Engineer: A binder for this site on CdiIo1, from Pseudomonadota, has to cover aromatic side chains that lie among acidic and basic ones, where burying an unpaired charge is costly.

The target is: MILDYEDDLEPVLELHCGDNSASSLAVVVEQPVWESIEKGIVNSFKFGGFVRVEVIRPKKSFVRQLSMKSLPGSFRINILTRSTNPKEEYLEWWGLDESPYRGMIKFGDDDFDSRTVCTDVSIAEAVFKELYETGDLDVGLSQMRSPWNLKP

The starting minibinder is: MSSISAKQRKKVEDYAKEHGYDMFAIEPVGDLAIVRFYQNGVLKEVARFRIIGDDDLELLYSG

Predicted starting complex, target first:
């Protein structure tokens, strides 16, 4: 019987992040510790920027990439998946549909549905933490939607 | 810091003209570009393109 050495390994992740502080440079960190991911989240939320975590292993994960793109105080989250369903390859975070007011808001140079823009950084921390700990998402998927399922 | 070139953006502009859309938003994500097309503030189509080099986009899916 051959021992499976992959059973002793954590997920293999790669962090890409940067922020808009005056001296910040984009960085790539192989096998980040959580503190590096969290620092990226906090800094991108404070200054604007981005955090991207790629799942290098396991190759069977549903999520292959989790991204946060930020302006100071607000952000959008998306995921890329390994799904063969073309409507599921890209998913985006949506807030609750509780406001009677709907509209496009500008996020950077582009307009987005206001419900896809989040201001609660603890949501980003929870989603990235789940990916960090498990190499995939389960709970974090409950707030993700396909833009192709929202067509009027 | 943009991951979409002027040539690639022009391709999206031409697509919008062909379909009668008056606005679009391009969201580059990894090797993909997710493009939302609007007419009079109403979302009409979302397209997923593959980013190819510095000058091309390949339409993968839209609806």

Analyst: The structures and binding changes here all come from a computer's assessment of predicted interfaces, not from measurement. Each trial makes substitutions in the best binder so far, the reference.

Engineer: What does V46T do? V46, on strand 3, lies against target P147 and W148, with a backbone hydrogen bond to W148.

Analyst: It is predicted to weaken binding. Threonine keeps the W148 contacts but loses P147, and binder Y38 leaves target M104. A hydroxyl probably suits this nonpolar patch less than a methyl.

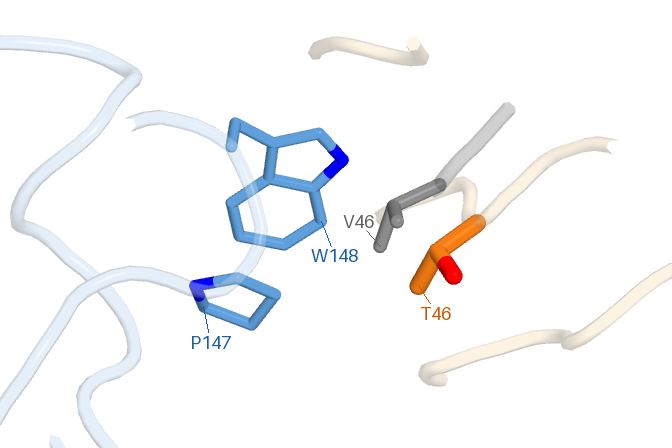
V46T beside target P147 and W148, with the old side chain gray, the new one orange and target residues blue. Each close-up shows one of several predicted models, with close polar atoms joined by dashes; the text follows the consensus of the predictions, so the two can differ.

Engineer: And R48M with Y61Q? R48, on strand 3, touches target P86 and W148 and forms a salt bridge with E89. Y61, on strand 4, touches target P86, K87 and W148.

Analyst: The pair is predicted to improve binding and becomes the reference. M48 retains P86 and W148, while Q61 retains K87 and W148. Methionine may cover this surface without the cost of desolvating a charge, though neither substitution can be credited alone.

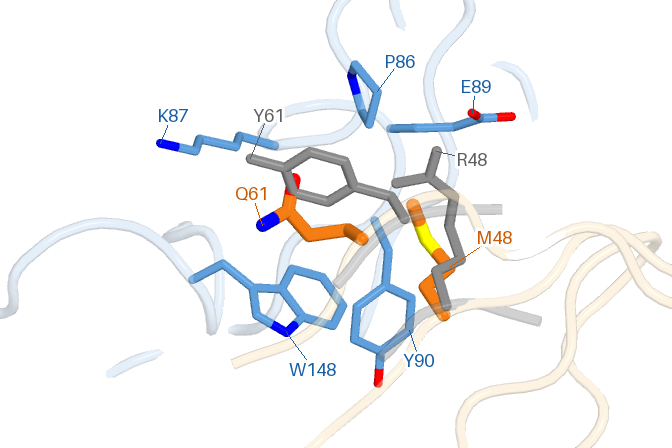
R48M and Y61Q with target P86, K87, E89, Y90 and W148.

Engineer: M48 now rests on target P86 and W148. What about M48L?

Analyst: Binding is predicted to weaken. Leucine touches only W148, which suggests that methionine's longer, unbranched chain fits better.

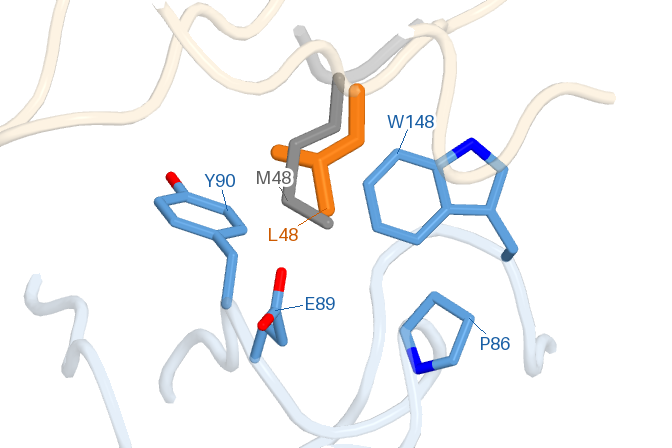
M48L with target P86, E89, Y90 and W148.

Engineer: How do I34K and R50M fare? I34, on strand 2, contacts target Y90. R50, on strand 3, pairs with target E89 near the like charge of target R64.

Analyst: They are predicted to impair binding severely. No reliable bound arrangement emerges, so the new contacts are unknown. Burying lysine's charge or losing the salt bridge could be responsible.

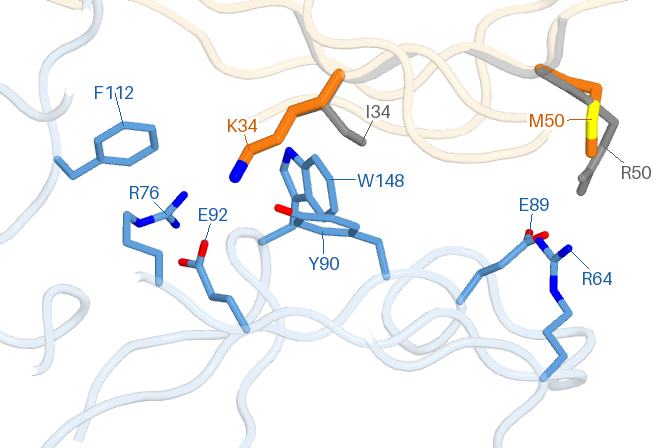
I34K and R50M laid onto the earlier design's pose, near target R64, E89 and Y90.

Engineer: And R36F? R36, on strand 2, lies against target F112, close to the positive target R76.

Analyst: This is predicted to strengthen binding greatly, and it is carried forward. F36 meets target E92, F112 and P147. The binder shifts, its R9 pairing with target D110 and its A25 settling against target D110 and F112. The ring probably improves nonpolar packing while removing charge repulsion.

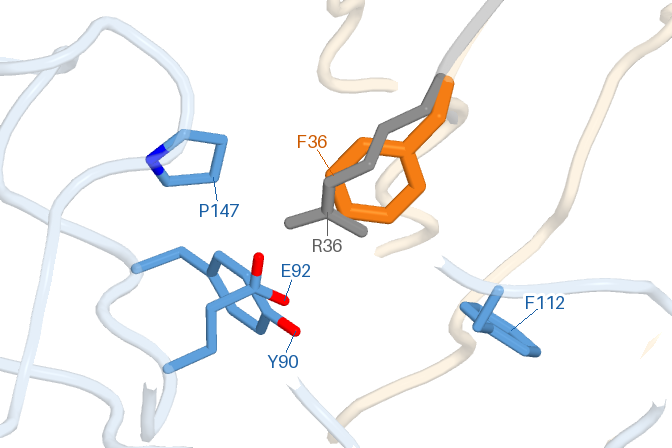
R36F with target Y90, E92, F112 and P147, the old binder laid onto the new pose.

Engineer: What about F24W with I26S, on strand 1? F24 grazes target D110, and the backbone of I26 hydrogen-bonds to it.

Analyst: Together they are predicted to impair binding. Both contacts persist, leaving the result unexplained, although serine generally favors a strand less than isoleucine does.

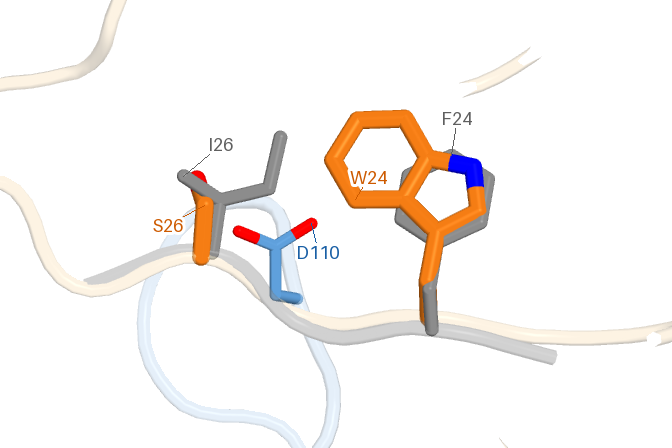
F24W and I26S beside target D110.

Engineer: Suppose I26T comes with V46A, changing the residue bonded to target D110 and the one against target P147 and W148?

Analyst: That trial is predicted to weaken binding. T26 adds a hydrogen bond to D110, but A46 loses P147. This echoes V46T and suggests that the proline contact matters, though I26T may contribute.

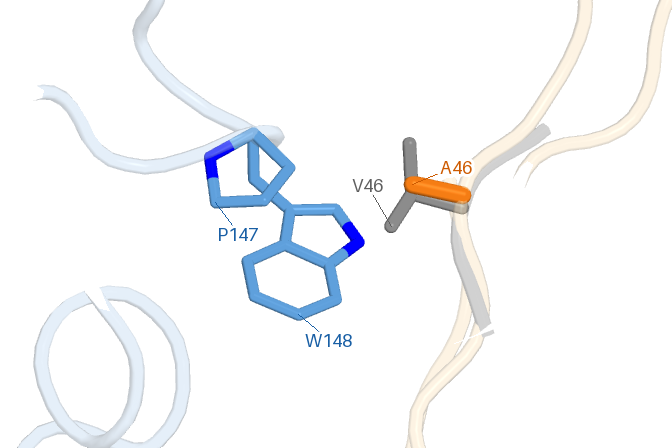
V46A beside target P147 and W148.

Engineer: A25, on strand 1, sits against target D110 and F112. What happens with A25F?

Analyst: Binding is predicted to weaken sharply, and the binder cannot be placed with confidence. There is probably no room for a ring where the methyl fits.

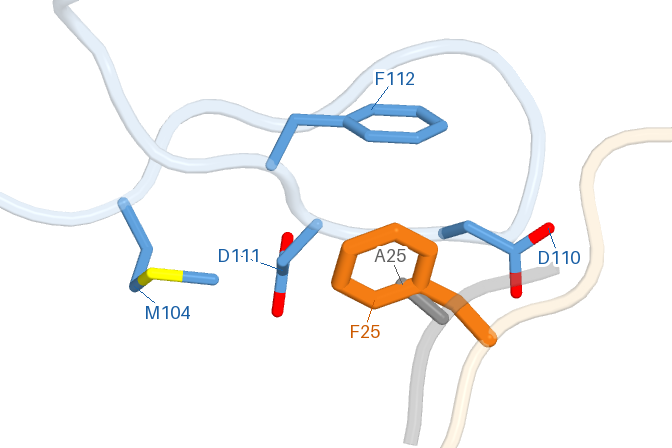
A25F with target M104, D110, D111 and F112.

Engineer: And K10Q, on helix 1, where lysine has no lasting contact with the target?

Analyst: Predicted binding is essentially unchanged, so the reference stays. Glutamine makes no steady contact either, as expected outside the interface.

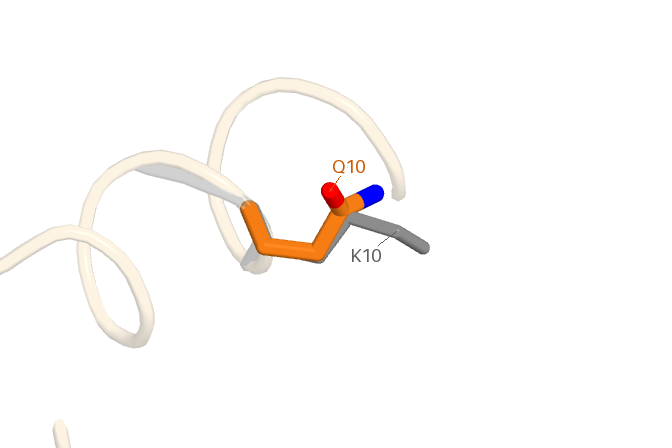
K10Q, with no target residue close enough to draw.

Engineer: G63, on strand 4, just brushes target W148. What does G63N do?

Analyst: It leaves predicted binding about the same and is not kept. Asparagine lies against W148 and hydrogen-bonds to it, but a bond at the chain's end may merely replace one to water.

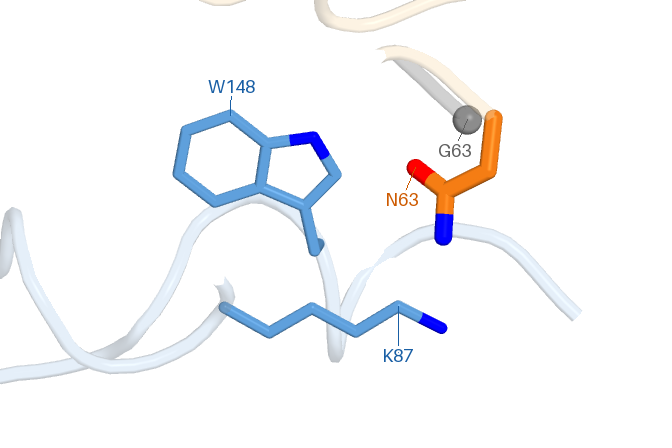
G63N beside target K87 and W148.

Engineer: How about G30I with M48Y? G30, in a loop, grazes target Q65, and M48 now contacts target E89 and W148.

Analyst: The combination is predicted to impair binding greatly. I30 reaches target R52 and Q65. Y48 touches target E89 and Y90 and bonds to the backbone of target P86, but leaves W148, which also loses its hydrogen bond to binder V46. Disturbing W148 is a plausible cause, as is losing a flexible glycine.

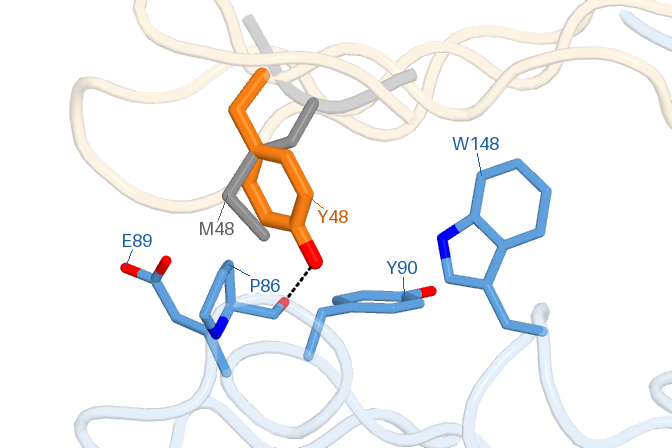
M48Y with target P86, E89, Y90 and W148.

Engineer: And I26Y with G30S, at the backbone bond to target D110 and the light contact with target Q65?

Analyst: These are predicted to weaken binding. Y26 keeps its bond and S30 gains one to Q65, so the contacts offer no explanation.

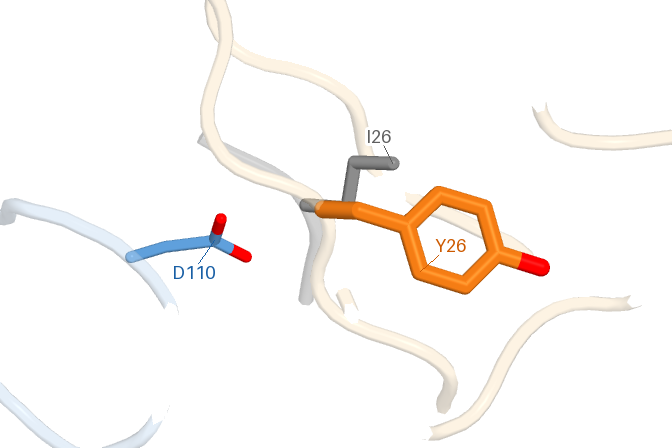
I26Y beside target D110.

Engineer: M1, in the binder's opening loop, rests on target F50. What about M1N?

Analyst: It is predicted to improve binding and joins the reference. Asparagine also rests on F50, so the reason is not evident from the contacts.

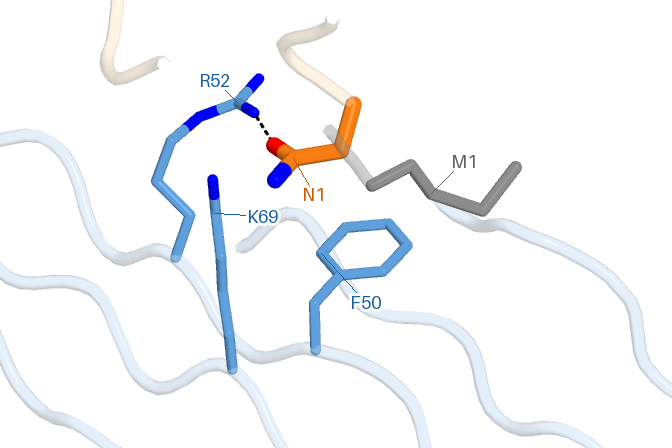
M1N with target F50, R52 and K69, the old binder laid onto the new pose.

Engineer: What of A25S with P28I, on strand 1? A25 touches target D110 and F112, and the backbone of P28 bonds to target K69.

Analyst: Binding is predicted to weaken greatly. Those contacts survive, S25 adds a bond to the backbone of target D111, and binder L32 moves from target E89 to L80. A hydroxyl may be costly in that tight space, or proline may help hold the strand's shape.

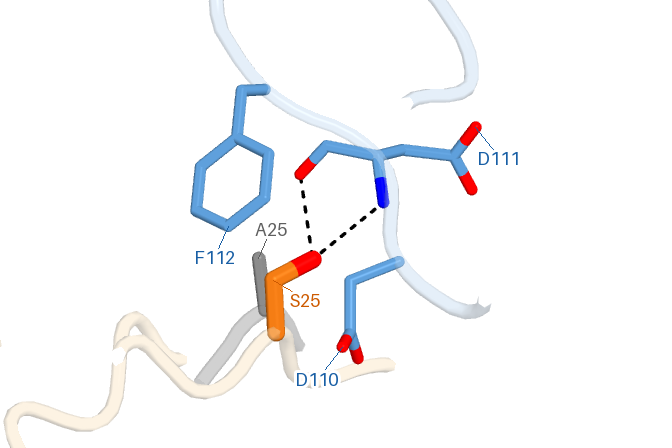
A25S with target D110, D111 and F112.

Engineer: And I34L with L43R? I34 lies against target Y90 and W148, while L43, on strand 3, scarcely reaches target L150.

Analyst: This pair is predicted to impair binding severely. L34 keeps both aromatic partners and R43 forms a salt bridge with target E92, but binder E27 and L32 lose their packing against target Y90 and E89, respectively. Either substitution might unsettle those neighbors.

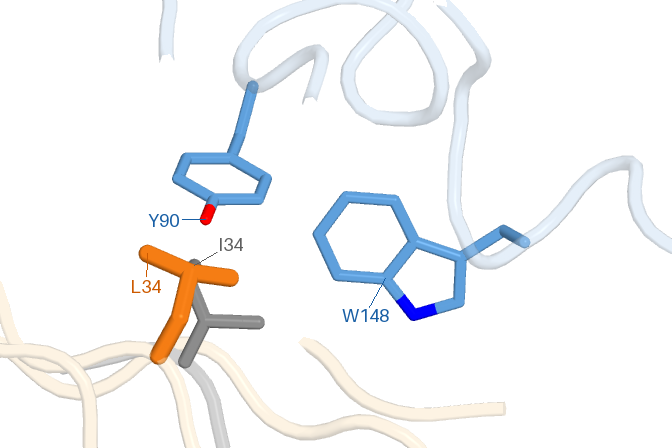
I34L beside target Y90 and W148.

Engineer: S2, in the opening loop, lightly touches target R52 and K69. How does S2E fare?

Analyst: Predicted binding holds about level, and serine stays. Glutamate forms salt bridges with both and a hydrogen bond to target Q65, perhaps just repaying the cost of shedding water and becoming ordered.

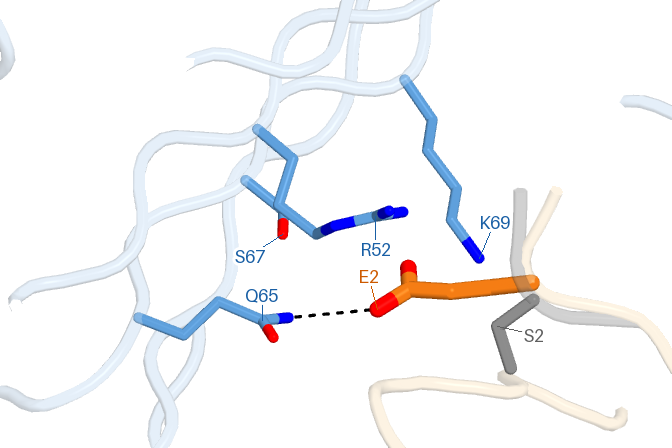
S2E with target R52, Q65, S67 and K69.

Engineer: What about F24R with I26Y? F24 brushes target D110, and I26 bonds to it through the backbone.

Analyst: They are predicted to weaken binding greatly. R24 only grazes D110, and Y26 grazes target D110 and F112. Both the backbone bond and binder R9's salt bridge to D110 disappear, which likely explains the loss. The bond survives when I26Y accompanies G30S, so R24 or the combination may be responsible.

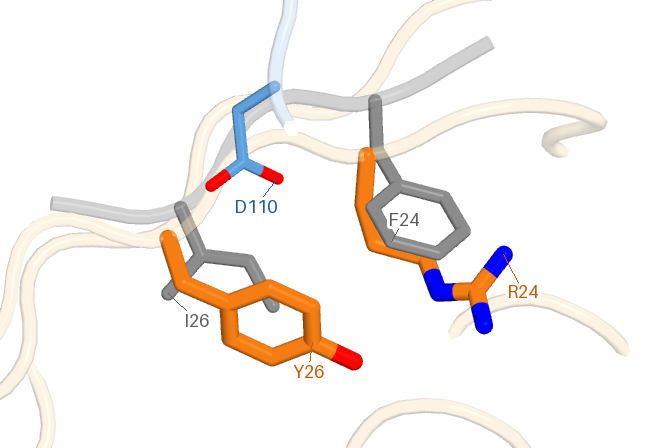
F24R and I26Y beside target D110.

Engineer: Which design comes out best overall?

Analyst: The one carrying M1N, R36F, R48M and Y61Q, which together are predicted to strengthen binding greatly over the start, with a confidently modelled interface.

Its sequence is: NSSISAKQRKKVEDYAKEHGYDMFAIEPVGDLAIVFFYQNGVLKEVAMFRIIGDDDLELLQSG

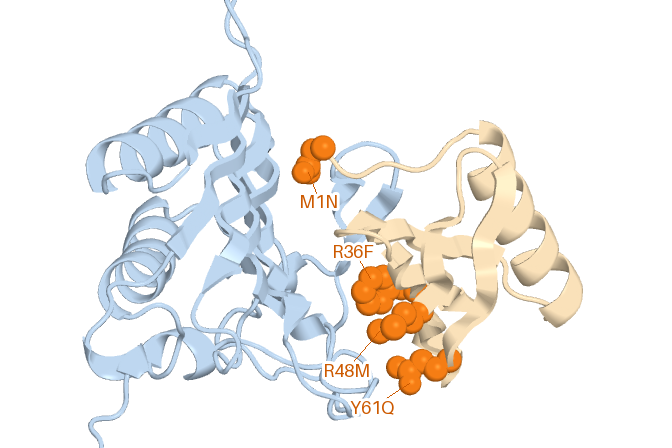
The final complex, with the target pale blue, the binder pale orange and side chains that differ from the start as orange spheres.

Engineer: So what does this target want from a binder?

Analyst: The predictions favor a largely nonpolar sheet face over target Y90, F112, P147 and W148. On the binder, that means phenylalanine rather than arginine at 36, valine at 46, flexible methionine at 48 and a small alanine at 25. Isoleucine at 26 and 34 and glutamine at 61 also belong to the favored design, though that evidence comes only from paired substitutions. Asparagine is preferred to methionine at 1, for unclear reasons.

Around this face, binder R9 and the backbone of I26 hold target D110, binder E27 pairs with target K69 and R76, and the backbone of binder V46 bonds to target W148. The predictions favor preserving these links and avoiding bulk at 25, a polar or smaller side chain at 46, leucine at 48 and possibly charge at 34. Extra polar contacts near the chain ends, as at 2 and 63, bring no predicted gain.